# Nanobody design against a Lactobacillaceae carrier domain

This site on a carrier domain-containing protein from Lactobacillaceae poses a mixed chemical problem. A helix presents lysines, aliphatic side chains and glycines, while the neighbouring loops expose backbone and acidic groups, so a binder must cover nonpolar surface without stranding polar atoms. All structures and outcomes here are computed predictions, not laboratory measurements.

Target sequence: MMNHTLDFLKNKLLDLGIEEEEIQENSTLAELMLDSTEKVDITLAIKEEFGVTVSLDDDNLTLLKLAKIIDGGQKNE

Starting nanobody: EVQLVESGGGTVQPGGSLRLSCEVSGTGIRILLMGWDRQAPGKQRELVATIFSDGDIEYADSVKGRFAISRDKDKNTVYLEMNNLKPEDTAVYYCDVYTLNLRTRTIDASWGQGTQVTVSS

Predicted starting complex, target first:
Amino acid sequence: MMNHTLDFLKNKLLDLGIEEEEIQENSTLAELMLDSTEKVDITLAIKEEFGVTVSLDDDNLTLLKLAKIIDGGQKNE
Amino acid sequence: EVQLVESGGGTVQPGGSLRLSCEVSGTGIRILLMGWDRQAPGKQRELVATIFSDGDIEYADSVKGRFAISRDKDKNTVYLEMNNLKPEDTAVYYCDVYTLNLRTRTIDASWGQGTQVTVSS
Repeated sequence: MMNHTLDFLKNKLLDLGIEEEEIQENSTLAELMLDSTEKVDITLAIKEEFGVTVSLDDDNLTLLKLAKIIDGGQKNE
Repeated sequence: EVQLVESGGGTVQPGGSLRLSCEVSGTGIRILLMGWDRQAPGKQRELVATIFSDGDIEYADSVKGRFAISRDKDKNTVYLEMNNLKPEDTAVYYCDVYTLNLRTRTIDASWGQGTQVTVSS
């Protein structure tokens, strides 16, 4: 079952022009072939939507892992 | 800031076992995940195991059933128990962590210096 954060990330990737078939939970940032400009756009979108700033410099980061760290960063303390 | 202290590497024979440890510390942070990567000579760094703050665990297919990741919440320590070791497990193993800085709301990754694991007869 897909969560809101993962849906948001998938929609952002579609807006950047990445093919839907290539966007999977286990896709890494490297496999999506994101350049530095696209990573900045994604970082800004995450900050606007979720209130956290995430470094996307780890090319082995998967979409599922990214969604989970964003969700973890949003939880109240 | 975040500090990582790794231990537990070494040389073992095929079929042997090792336990890696990594203690994570820092002030004003929330740990979002802890895990282990590895890098063999001439290969790209690869994910080995991840434990998330909600308790979810993910393993690379190549280590499922042989490796076990666990966390000691009291010390923010992550362990990797490696059983039935094979020559292809030979690599430098890196502890990693993603943390939220509670003041700045910034999420960053940190890696340890790495510890060598060698599996050879």

Numbering is sequential along each chain, not by antibody convention. At the start, binder I107 rests on target V52, V54 and I69, and the backbone of binder R105 and I107 pairs with target T53 and S55. Binder L32, L33, F52, D56, Y98 and L100 line the helix, and binder R30 reaches its end. Each round modifies the parent, the best design so far, and substitutions carry forward only where stated.

## The helix end and the lysine face

Round 1 combines E to I at position 58 with L to F at position 100, and the design ranks far lower than the parent. Binder I58 only grazes the target, as E58 does. In CDR3, L100 lies against target G73, whereas F100 finds no stable partner. The nanobody shifts, and its R30 and R105 lose hydrogen bonds to the target backbone.

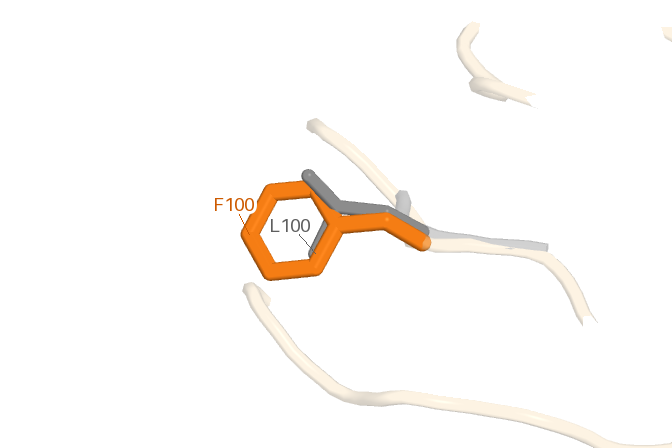
L to F at position 100, with the old binder laid onto the new pose, old side chain gray and new orange; target residues, blue in close-ups, are too distant to draw here. In every panel, a dashed line is a polar contact in that particular model; the description keeps to bonds found in a majority of the models.

In round 2, L to N at position 100 and T to E at position 106 bring a large predicted loss. Binder N100 stays against target G73 and adds a hydrogen bond to its backbone, while binder E106 settles on target T53. These added contacts do not explain the loss.

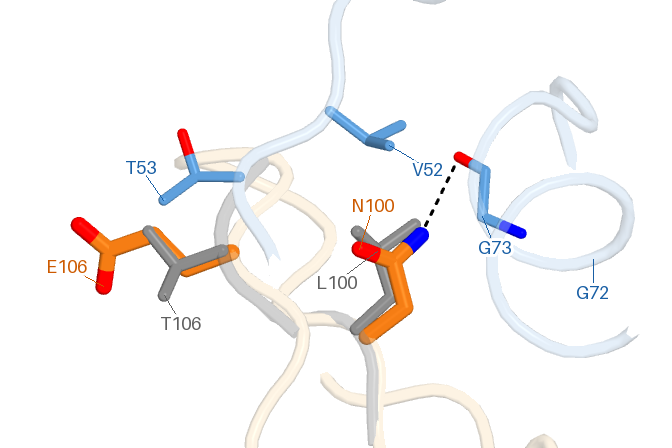
L to N at position 100 and T to E at position 106, with target V52, T53, G72 and G73.

With D to K at position 56 and L to Y at position 102, round 3 gives a poorer predicted binder. Binder D56 forms a salt bridge with target K68, which a lysine, bearing the same charge as K68, cannot keep. This is the likelier cause, since position 102 has no lasting contact in either form.

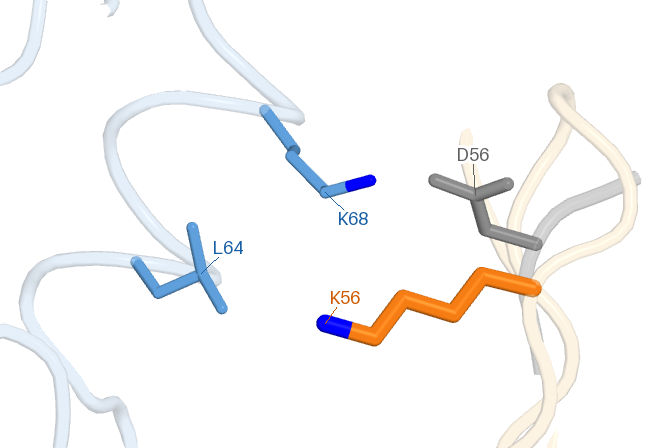
D to K at position 56, with target L64 and K68.

Round 4 makes L to A at position 33 and T to I at position 106; the modelled interface improves, and both carry forward. Binder L33 covers target K65 and I69, while alanine only brushes I69. Binder Y98 now reaches target K65, possibly using the vacated room. Position 106 stays at the fringe of target T53, and neither substitution can be credited alone.

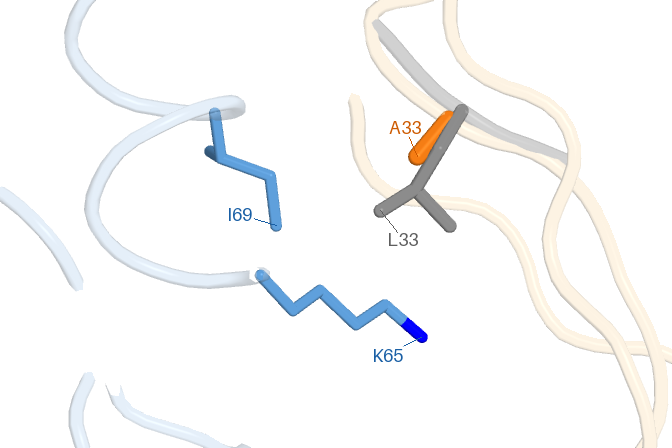
L to A at position 33, with target K65 and I69.

## The CDR3 flank and the CDR1 contacts

A to P at position 109, in round 5, ranks higher and is kept. Alanine has no stable contact, and proline only skims target S55. Because proline restricts the backbone, it may help hold CDR3 in its bound shape.

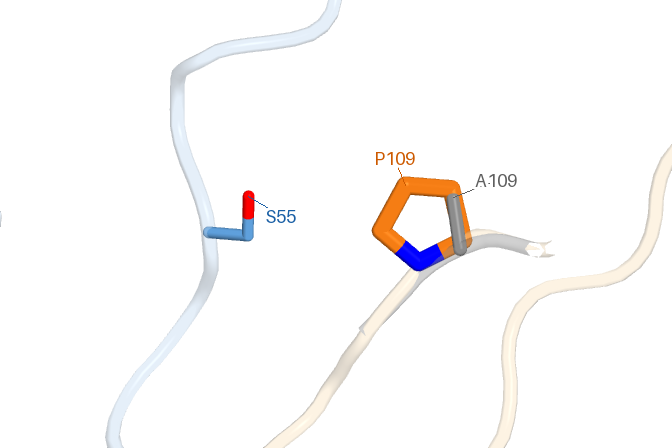
A to P at position 109, with target S55.

Round 6 pairs L to I at position 32 with T to W at position 50 and is predicted to bind more weakly. Binder I32 keeps target I69 and G72 but loses G73. Binder W50 presses on target K65, which threonine hardly reaches, and may displace that lysine's partners: binder D96 loses its salt bridge to it and binder Y98 its packing. The tyrosine's hydrogen bond to target D58 also goes.

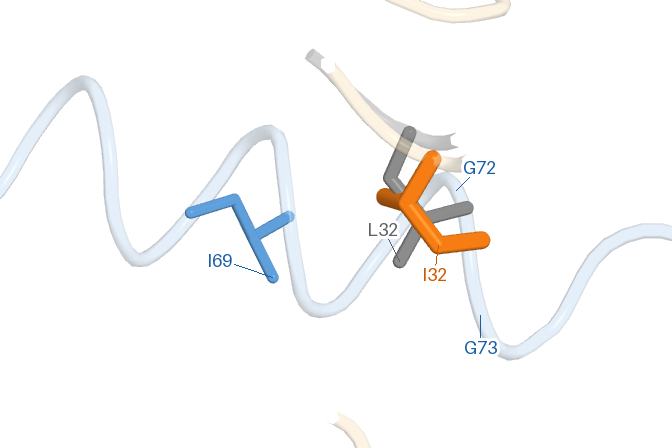
L to I at position 32, with target I69, G72 and G73.

After R to Y at position 30 and A to W at position 33 in round 7, the modelled interface deteriorates sharply. The parent's R30 hydrogen-bonds to the backbone of target G72 and K75 and pairs with target E77, whereas uncharged tyrosine merely leans on target N76. Binder W33 covers target I69, but binder D96 and Y98 again lose target K65.

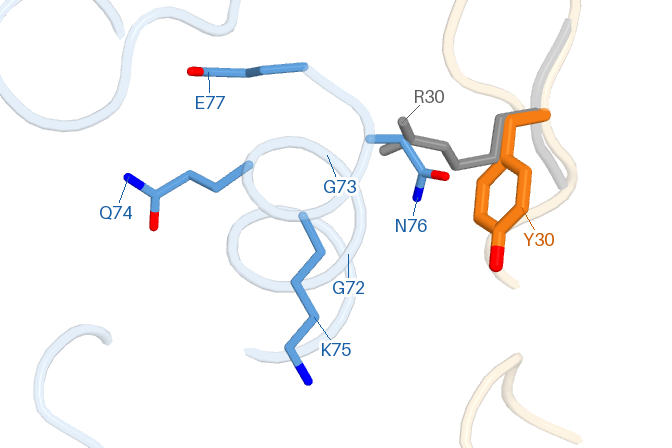
R to Y at position 30, with target G72 through E77.

Round 8, L to S at position 32 with D to W at position 56, ranks lower. Serine gains a hydrogen bond to the backbone of target I69 but gives up target G73. Tryptophan lies against target K68 without balancing its charge, and binder D96 loses target K65. Losing both salt bridges may outweigh the new contacts.

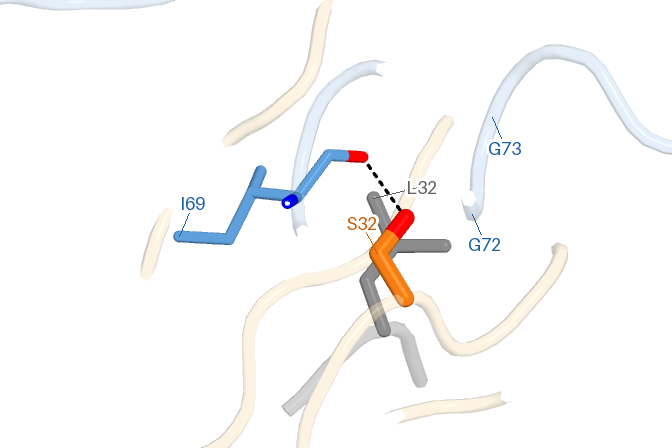
L to S at position 32, with target I69, G72 and G73.

## CDR3 along the target loop

Round 9 introduces T to I at position 50, D to S at position 54 and I to G at position 106, for a large predicted loss. The nanobody can no longer be placed reliably, although the replaced residues make little or no target contact. One possibility is that glycine loosens the backbone between binder R105 and I107, which both pair with the target loop.

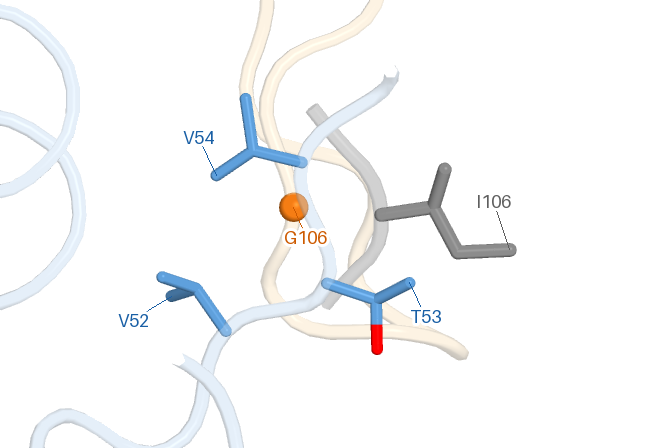
I to G at position 106, laid onto the parent's pose, with target V52, T53 and V54.

I to H at position 107 and D to G at position 108 make the round 10 design a much poorer predicted binder. Its binding geometry is uncertain. Binder D108 only grazes target S55, but binder I107 sits on target V52, V54 and I69, a nonpolar patch that probably suits histidine badly. Glycine may also slacken the loop.

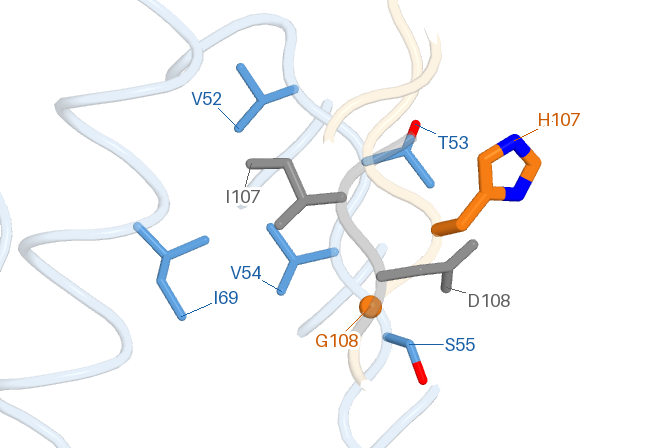
I to H at position 107 and D to G at position 108, with target V52 through S55 and I69.

In round 11, R to N at position 30, Y to D at position 98 and I to W at position 107 together rank far lower. No dependable complex emerges. All three replaced residues engage the target, with binder Y98 spanning target D58, L61, K65 and I69, so the damage cannot be apportioned.

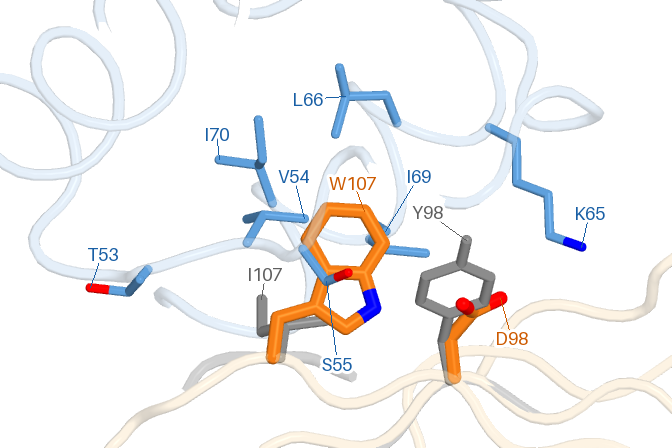
I to W at position 107 and Y to D at position 98, laid onto the parent's pose, with target residues including V54, K65 and I69.

Round 12 brings L to F at position 32, L to K at position 100 and D to N at position 108, and predicted binding weakens. Binder F32 loses target I69, binder K100 loses target G73, and position 108 remains marginal. As in round 1, binder R105 drops its hydrogen bonds to target T53 and G73, suggesting that packing at position 100 supports this stretch of CDR3.

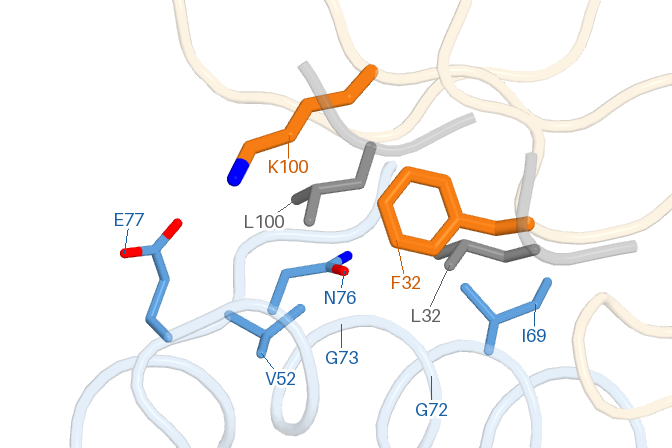
L to F at position 32 and L to K at position 100, with target residues including I69, G72 and G73.

## The helix face and the nonpolar patch

Round 13 combines F to Y at position 52, D to S at position 54 and Y to W at position 98, giving a predicted gain, and all three carry forward. Binder Y52 keeps the packing on target K65 and K68, and position 54 still has no stable partner. Binder W98 trades a hydrogen bond to target D58 for packing against it, retaining target L61 and I69 but not K65. The broader ring may fit better, though its effect is not isolated.

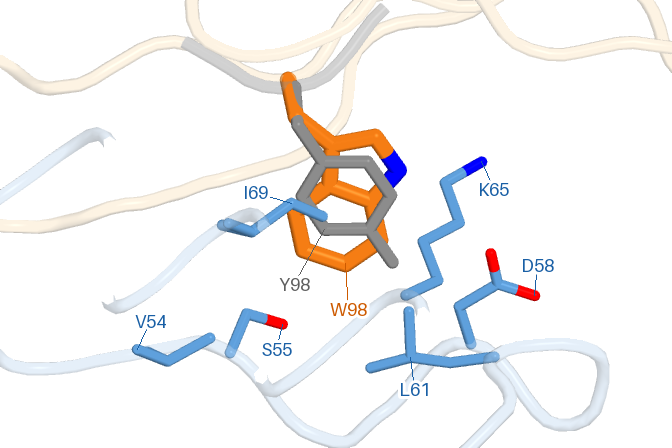
Y to W at position 98, with target residues including D58, L61, K65 and I69.

Y to W at position 52, alone in round 14, ranks lower. The larger ring adds target I69 to its contacts, but binder L32 loses that residue, and binder D56 and D96 lose their salt bridges to target K68 and K65. The extra bulk appears to come at its neighbours' expense.

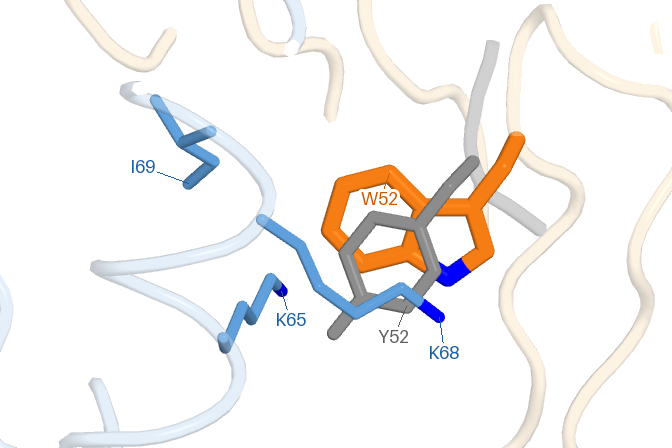
Y to W at position 52, with target K65, K68 and I69.

With R to H at position 30, T to W at position 50 and I to F at position 107, the round 15 design is predicted to bind far more weakly. Binder F107 keeps isoleucine's contacts and adds target I70 and G73, yet binder R105 loses its backbone pairing with target T53. Binder H30 bonds to target N76 instead of G72 and K75, and binder W50 again meets target K65. Broader packing apparently fails to compensate for the disturbed hydrogen bonds.

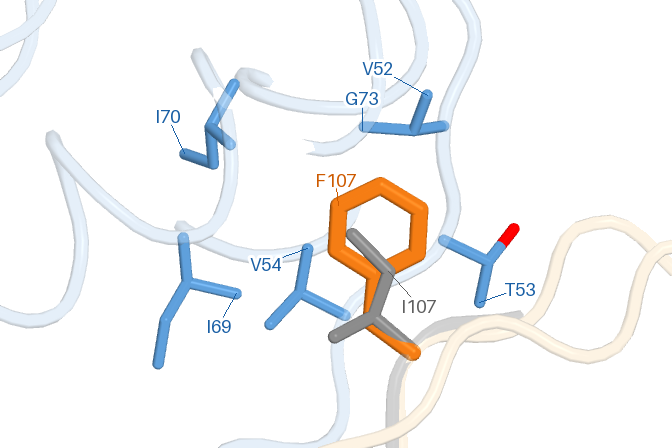
I to F at position 107, with target residues including V52, V54, I69, I70 and G73.

Round 16 makes W to Y at position 98 and I to R at position 107, and the predicted loss is large. No trustworthy bound arrangement results. Tyrosine serves at position 98 in earlier parents, so the likelier cause is a charged arginine facing target V52, V54 and I69.

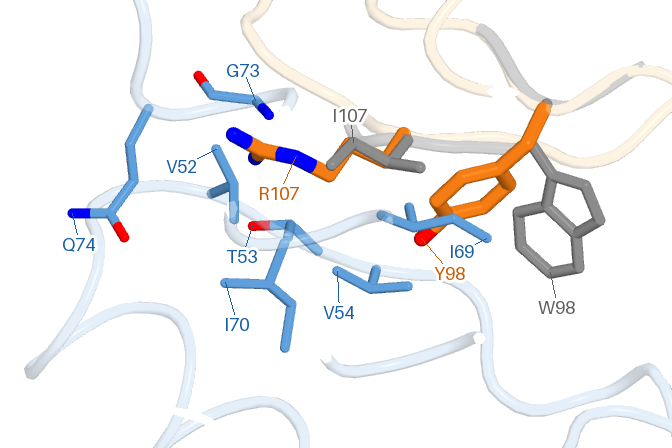
I to R at position 107 and W to Y at position 98, laid onto the parent's pose, with target residues including V52, V54 and I69.

In round 17, D to N at position 56, D to S at position 96 and W to F at position 98 yield a poorer predicted binder. Replacing the aspartates removes the salt bridges to target K68 and K65, and binder F98 contacts target K65 in place of D58. A new hydrogen bond from binder T50 to target K65 seems insufficient to offset this.

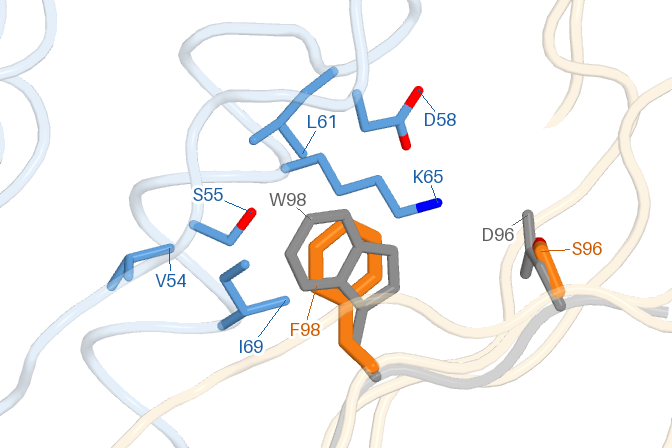
W to F at position 98 and D to S at position 96, with target residues including D58, L61, K65 and I69.

## The whole interface

The best design comes from round 13 and ranks far higher than the start. Its new residues are A33, Y52, S54, W98, I106 and P109.

Final nanobody: EVQLVESGGGTVQPGGSLRLSCEVSGTGIRILAMGWDRQAPGKQRELVATIYSSGDIEYADSVKGRFAISRDKDKNTVYLEMNNLKPEDTAVYYCDVWTLNLRTRIIDPSWGQGTQVTVSS

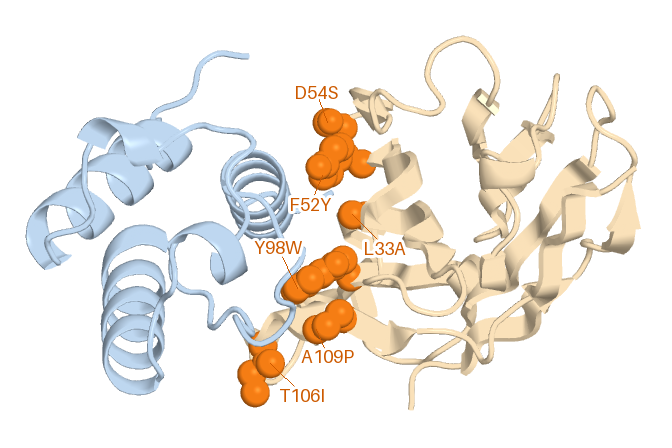
The final complex, with the target pale blue, the binder pale orange and side chains that differ from the start as orange spheres.

The predictions favor isoleucine at binder position 107 on target V52, V54 and I69, with the backbone at positions 105 and 107 paired to the target loop and proline at 109. Along the helix they favor tryptophan at binder position 98 together with a single aromatic ring at 52, leucines at 32 and 100, and possibly a small residue at 33. The preferred polar partners are aspartates at 56 and 96 for target K68 and K65, and arginines at 30 and 105 for the backbone at the helix end.

Since most substitutions come in combination, the cautions are largely inferred. The predictions disfavor polar or aromatic residues at binder position 107, glycine beside it, tryptophan at 50 or 52, and added packing that costs the lysine salt bridges or the backbone pairing.